# Reading a nanobody interface on a streptococcal integrase protein

The target is a Streptococcus protein containing a phage integrase N-terminal SAM-like domain, and the sequence used here may be just one domain of it. The site is a largely helical surface where acidic side chains surround a small hydrophobic patch, with a short loop at one edge.

Target sequence: MGSIKSIPSLLKRVGGSLTIICNYFRKECIMPRKRNSLKHDLFIAASKNITNNRTRTSYKRAITRFTKWAKEHNIKKKSDITEEVIQLYQLDLNDDPKQYSVATIHTYLAPICKAVDINMNID

The binder is a nanobody of 122 residues, starting from: QVQLQESGGGLVQAGGSLRLSCAAAGRGADRYAMGWFRQAPGKEREFVGTMSPLRGDTYYADSVKGRFIISRDNAKNTVYLQMNSLKPEDTAVYYCAAALIPRRDAEEYDYWGQGTQVTVSS

In silico complex, binder last:
Amino acid sequence: MGSIKSIPSLLKRVGGSLTIICNYFRKECIMPRKRNSLKHDLFIAASKNITNNRTRTSYKRAITRFTKWAKEHNIKKKSDITEEVIQLYQLDLNDDPKQYSVATIHTYLAPICKAVDINMNID
Amino acid sequence: QVQLQESGGGLVQAGGSLRLSCAAAGRGADRYAMGWFRQAPGKEREFVGTMSPLRGDTYYADSVKGRFIISRDNAKNTVYLQMNSLKPEDTAVYYCAAALIPRRDAEEYDYWGQGTQVTVSS
């Protein structure tokens, strides 16, 4: 393979993190993009333009419950979340032993619907 | 746990029709996408079609589109595969499968029936 151009900052270990390993053998430098979790993707989408910390905390709680359920049902991407998936999740909320109120169910559903841009028709 | 039971397989002449049934039992069985797969001797299991759990939206493999129709009887918790204009290459063991959402890959289905043989003679 070819020579390495000396770029010390690209070859250094910084703070325990590996520096980008440019392929010194003339292969392209391919930097794998870190894949975001479904929870992260939903939270970013739902909390867009939301600055209120109480609201953001409520959204995080709702999304955490949803993504736990979603993982159990092999729902891995935001694009997997259709209106029908939301309806199935609503049935799961209805079956929860805590017997949530209608208001609480809405609180759990609203951030998910917002994150995937689906209009929610609860009751 | 969902239990699936296929029926309706048999021998049919090319150009003929046959209807398969898949009865679903178990808690929450009505909340699953119900799919059909088939496996010919020496081949891998192949997607045929699937139906979404609540809306009943249907999706088909290109090889059967326009000839096979999936329908559902909610009162009986049963999904049907109406197979029309049958060809010898449709000969296979047909399997019913269930997953929460419609999928084309067999690996993503959680529950399976035992299969029913369909043989199309020329």

Numbering runs sequentially along each chain, without any antibody scheme. All structures and binding effects come from a computer model, not from measurement.

At the start, the binder's CDR1 reaches target L91 and D95, CDR2 gathers around target E84, Q87 and L88, and CDR3 spans target W69, H73, N74, D80 and L88. Each candidate is made from, and compared with, the best design so far, called the template. Edits always name binder residues.

## CDR2 against the target helix

The first candidate carries L54N. The leucine packs against target E84, Q87 and L88, and its backbone hydrogen-bonds to E84. Predicted binding is weaker, and the template stays. The model finds no reliable pose, perhaps because a short, polar asparagine covers this stretch of helix poorly.

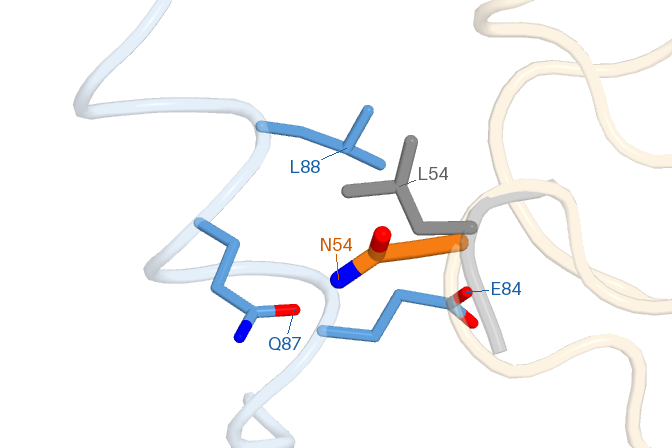
L54N overlaid on the template's pose near E84, Q87 and L88, with the old side chain in gray, the new one in orange and target residues in blue. Only one of the repeated predictions is pictured each time, with dashes for its possible hydrogen bonds; the description keeps to bonds found in a majority of the models.

L54R replaces the same leucine, on the same target residues, with a long cation. The edit is predicted to be neutral and is not kept. The pose shifts: R54 packs only on target E84, and binder S52 loses its hydrogen bond there. Binder R27 takes over target L91 and D95 from R31, which now hydrogen-bonds to target Q87. The new contacts may offset the lost ones.

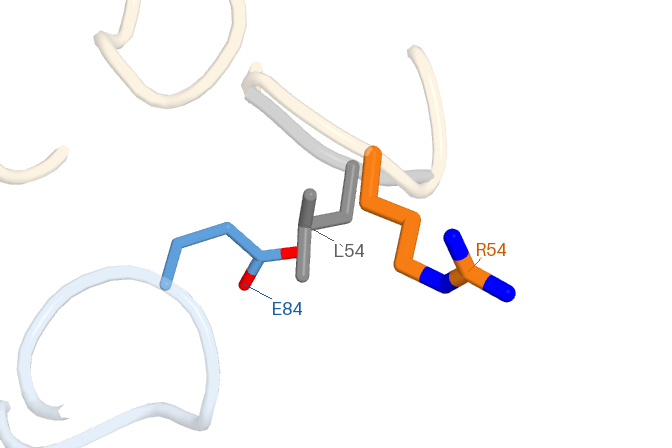
L54R beside target E84, with the old binder overlaid on the new pose.

## CDR3 and the target loop

R103I changes an arginine that forms a salt bridge with target D80 and a hydrogen bond to the backbone of target N74. The result is a large predicted loss, so the arginine stays. No convincing pose emerges, plausibly because an isoleucine side chain can supply neither the charge nor the hydrogen bond.

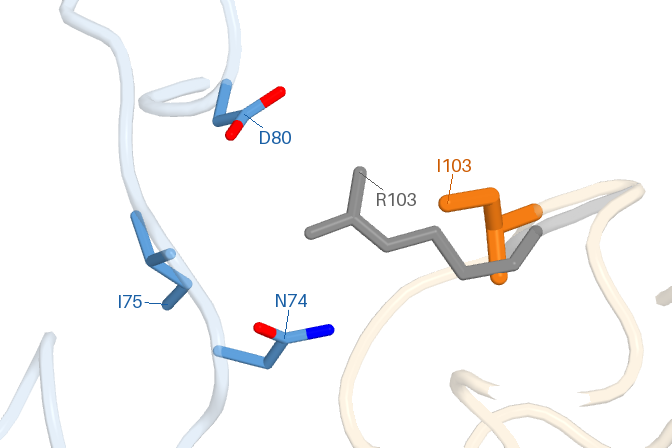
R103I overlaid on the template's pose near target N74, I75 and D80.

The next candidate combines L100V and I101S. L100 rests on target W69, H73 and L88, while I101 only grazes target I75, D80 and V85. The pair comes out far behind in the prediction and is dropped. The binder has no well-defined placement. Both edits remove hydrophobic bulk, but their effects cannot be separated here.

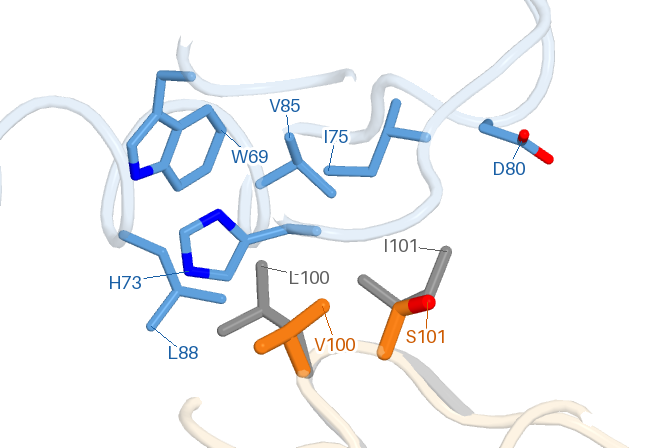
L100V and I101S overlaid on the template's pose near target W69, H73, I75, D80, V85 and L88.

## Around E84 and D95

S52M swaps out a serine that hydrogen-bonds to target E84. It is predicted to be strongly deleterious, and the template is unchanged. The model cannot settle on a pose. Methionine lacks the hydroxyl and may be too long for the space beside the glutamate.

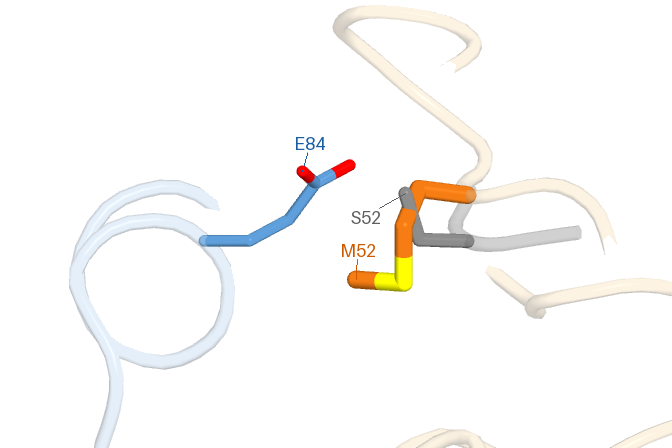
S52M beside target E84.

G28K and R55K arrive together. G28 has no consistent contact with the target, while R55 packs on target E84 and hydrogen-bonds to it through the backbone. Predicted binding is stronger, and this candidate becomes the template. K28 packs on target D95 and forms a salt bridge with it, while K55 keeps the arginine's contacts. The added charge pair is a plausible explanation, though neither edit is tested alone.

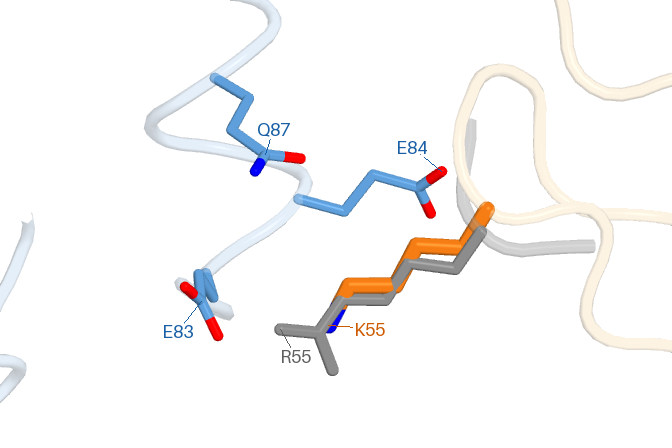
R55K near target E83, E84 and Q87.

S52Q returns to the serine and its hydrogen bond with target E84, this time with a polar replacement. It is predicted to destabilize the complex and is set aside. Q52 packs on E84 without the hydrogen bond, and binder K55 loses its packing there. Taken with methionine, this suggests that the position needs a short hydrogen-bond donor.

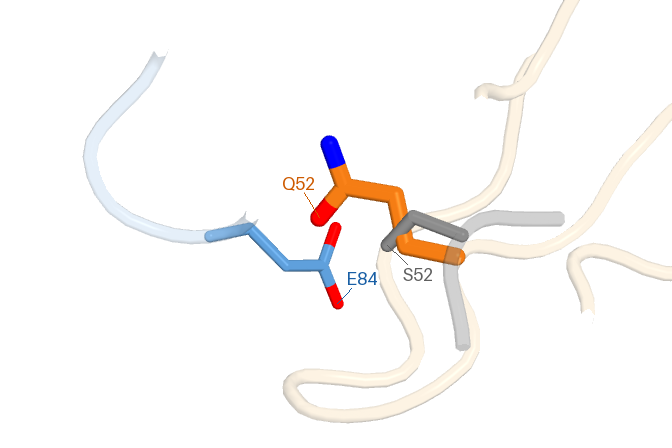
S52Q beside target E84.

P53A replaces a proline that packs against target E84 and L88. The edit is predicted to be beneficial and joins the template. A53 gives up that packing but makes a backbone hydrogen bond to E84. Proline has no amide hydrogen to donate, so alanine probably helps by offering one to the carboxylate.

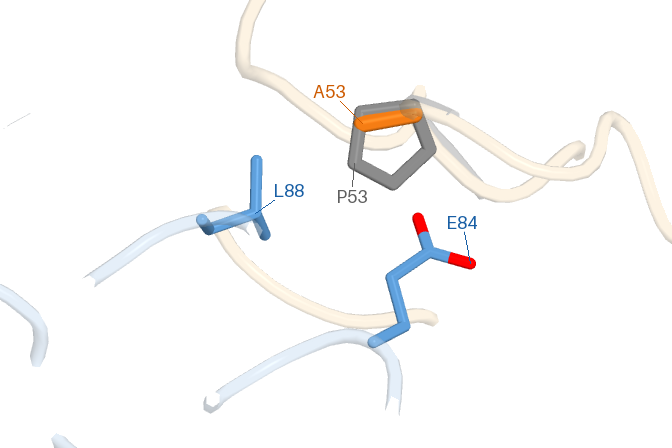
P53A near target E84 and L88.

R31G removes a CDR1 side chain that lies on target L91 and forms a salt bridge with target D95. Predicted binding is much weaker, and R31 is retained. No dependable pose remains. Arginine likely does double duty, with its aliphatic stem on the leucine and its charged tip on the aspartate, and glycine may also loosen the loop.

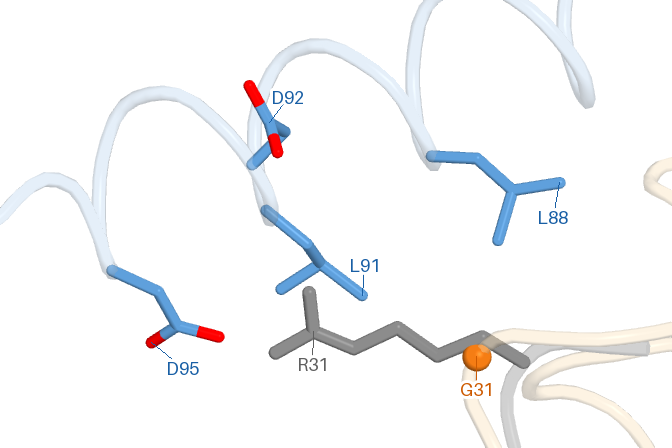
R31G near target L88, L91, D92 and D95.

## CDR3 beside H73 and N74

E108D shortens a glutamate that only brushes target N74. The prediction is essentially unchanged, and so is the template. D108 is just as marginal at N74, as might be expected when one acid replaces another at the edge of an interface.

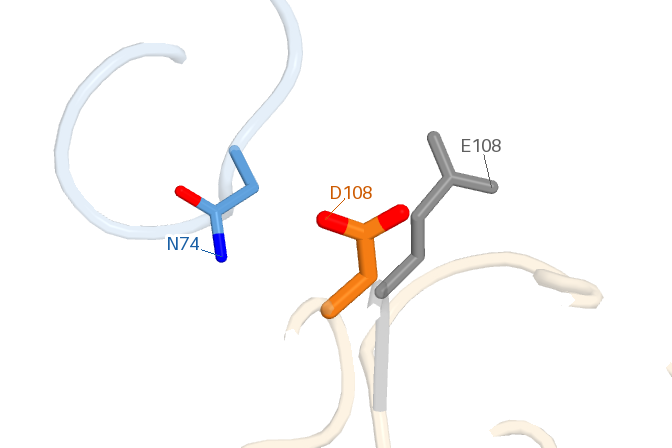
E108D beside target N74.

L100H puts an imidazole ring in place of the leucine that touches target W69, H73 and L88. This candidate comes out ahead in the prediction and is the new template. H100 itself packs only on H73, but contacts appear elsewhere: binder R31 forms a salt bridge with target D92, binder L54 reaches target L91, and binder I101 packs on target I75. The benefit may come from the whole binder seating differently.

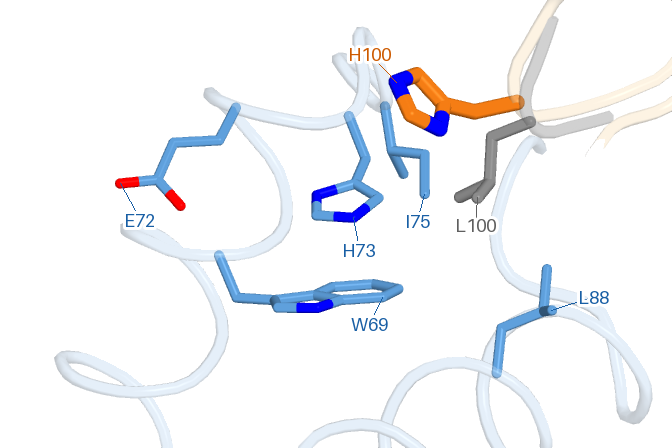
L100H near target W69, E72, H73, I75 and L88.

## The hydrophobic contacts of CDR2 and CDR3

L54E alters the leucine that now covers target E84, Q87, L88 and L91, with its backbone still bonded to E84. The edit is predicted to destabilize the complex severely and is discarded. The model offers no trustworthy pose. A carboxylate here would probably be repelled by E84 and suit the target leucines poorly, whereas the tolerated arginine at least has a complementary charge.

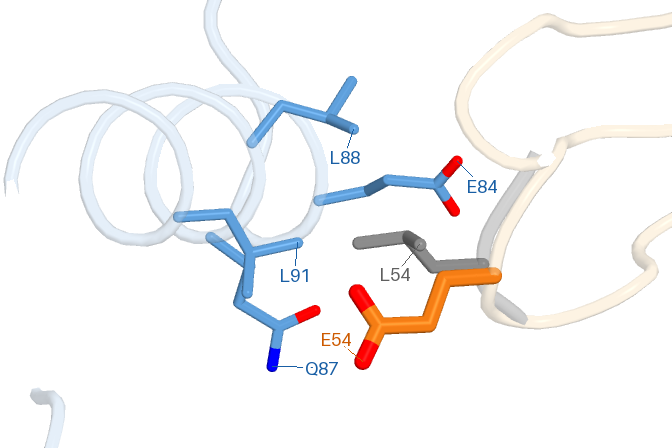
L54E overlaid on the template's pose near target E84, Q87, L88 and L91.

I101A trims an isoleucine that now packs on target I75 and D80. It brings a large predicted loss, and the template stands. The pose becomes uncertain, suggesting that this side chain fills space or braces CDR3. I101S may have hurt the earlier pair in the same way.

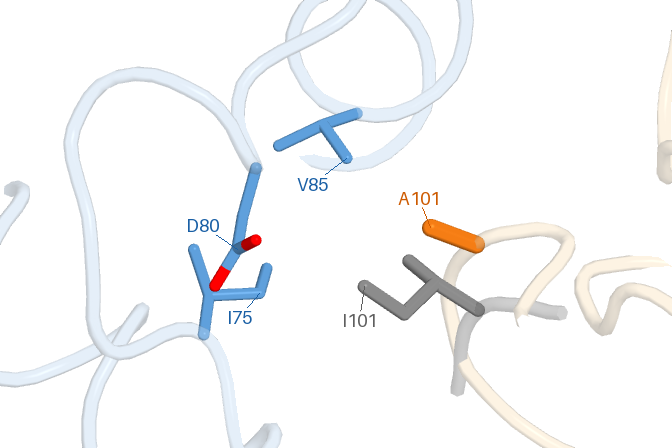
I101A near target I75, D80 and V85.

## The N74 rim and the CDR2 turn

E108H places a ring where the glutamate skims target N74. Predicted binding is weaker, so the edit is left behind. H108 hardly engages N74 either, and binder R103 loses its hydrogen bond to the N74 backbone. The histidine may disturb a useful contact without adding its own.

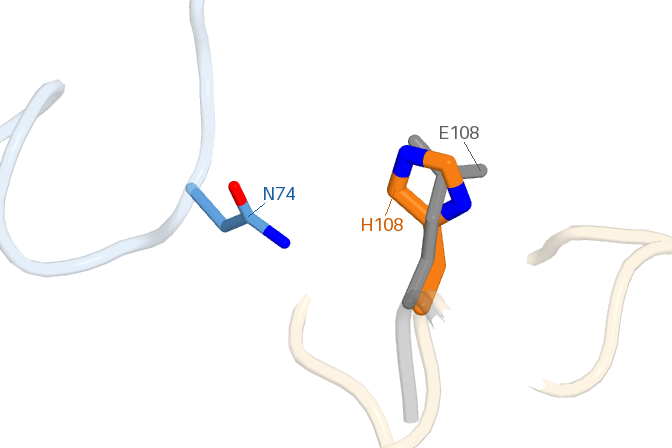
E108H beside target N74.

A53D and L54H change adjacent residues whose backbones hydrogen-bond to target E84, with L54 also packing from E84 to L91. Together they are predicted to be strongly deleterious, and neither is kept. No clear pose is found. An acid beside E84 and the loss of leucine packing are both plausible causes.

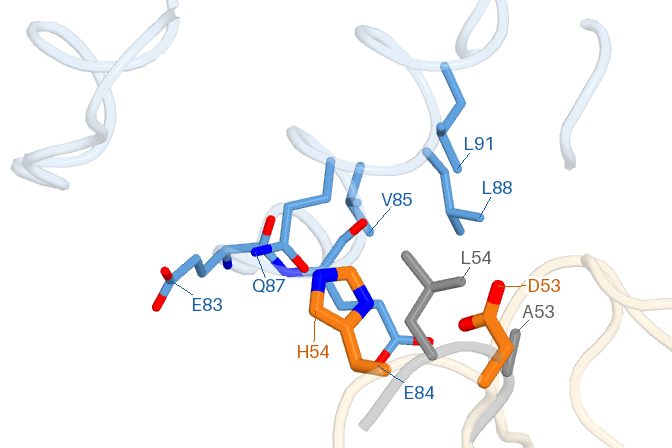
A53D and L54H overlaid on the template's pose near target E83, E84, V85, Q87, L88 and L91.

E108W brings a large aromatic side chain to the glutamate's glancing contact with target N74. It is predicted to stabilize the complex and enters the template. W108 packs on target N74 and K76, although binder I101 loses its packing on target I75. The broad indole seems to reach a surface that glutamate, aspartate and histidine do not cover.

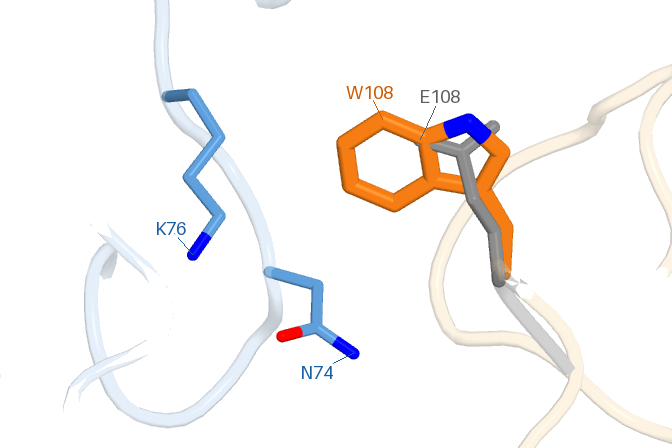
W108, from the E108W edit, near target N74 and K76.

Another candidate pairs L54H with K55N. Both original residues hydrogen-bond to target E84 through the backbone, and L54 also lies across target E84, Q87, L88 and L91. The pair falls far behind in the prediction, leaving the template as it is. The model cannot place the binder reliably. L54H is common to both CDR2 pairs, which makes it a suspect, but it is never isolated, and losing the lysine's charge could also matter.

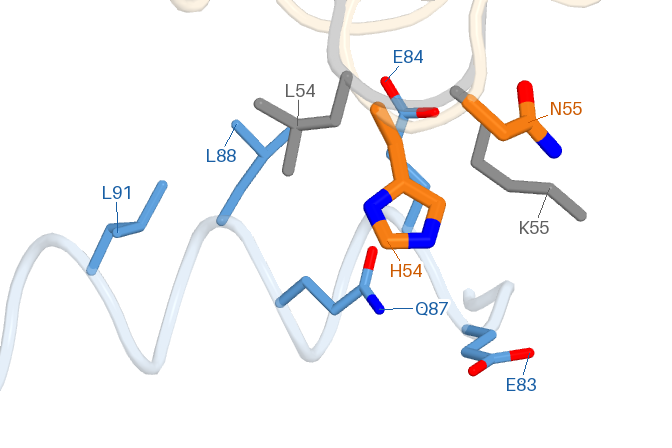
L54H and K55N overlaid on the template's pose near target E83, E84, Q87, L88 and L91.

## The assembled interface

The best design carries G28K, P53A, R55K, L100H and E108W. Its predicted binding is much stronger than the starting design's, and the model is confident in its interface.

Final sequence: QVQLQESGGGLVQAGGSLRLSCAAAGRKADRYAMGWFRQAPGKEREFVGTMSALKGDTYYADSVKGRFIISRDNAKNTVYLQMNSLKPEDTAVYYCAAAHIPRRDAEWYDYWGQGTQVTVSS

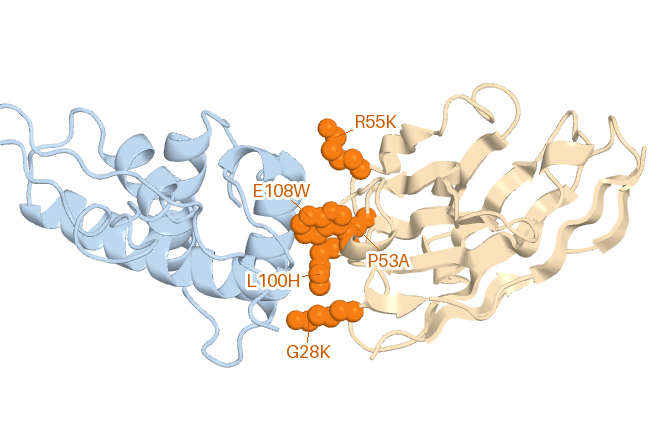
The whole final complex, with the target in pale blue, the binder in pale orange and side chains that differ from the start as orange spheres.

## What this target wants

The predictions favor positive charge facing the target's aspartates. In CDR1, binder K28 and R31 both end up in salt bridges with target D92 and D95, and R31 also packs on target L88 and L91. In CDR3, R103 ties target D80 to the backbone of target N74.

Target E84 is best served by hydrogen-bond donors in CDR2: the small hydroxyl of S52 and the backbones of A53, L54 and K55. Leucine at binder position 54 also covers target Q87, L88 and L91, and arginine only matches it in a shifted pose.

Along the rest of CDR3, the model prefers histidine at 100 against target H73, hydrophobic bulk at 101 against target D80, and tryptophan at 108 over target N74 and K76. Binder D110 adds a hydrogen bond to N74.

The predictions argue against removing the binder's arginines at 31 and 103, lengthening S52, restoring proline at 53, putting asparagine or glutamate at 54, shrinking I101, or using histidine at 108.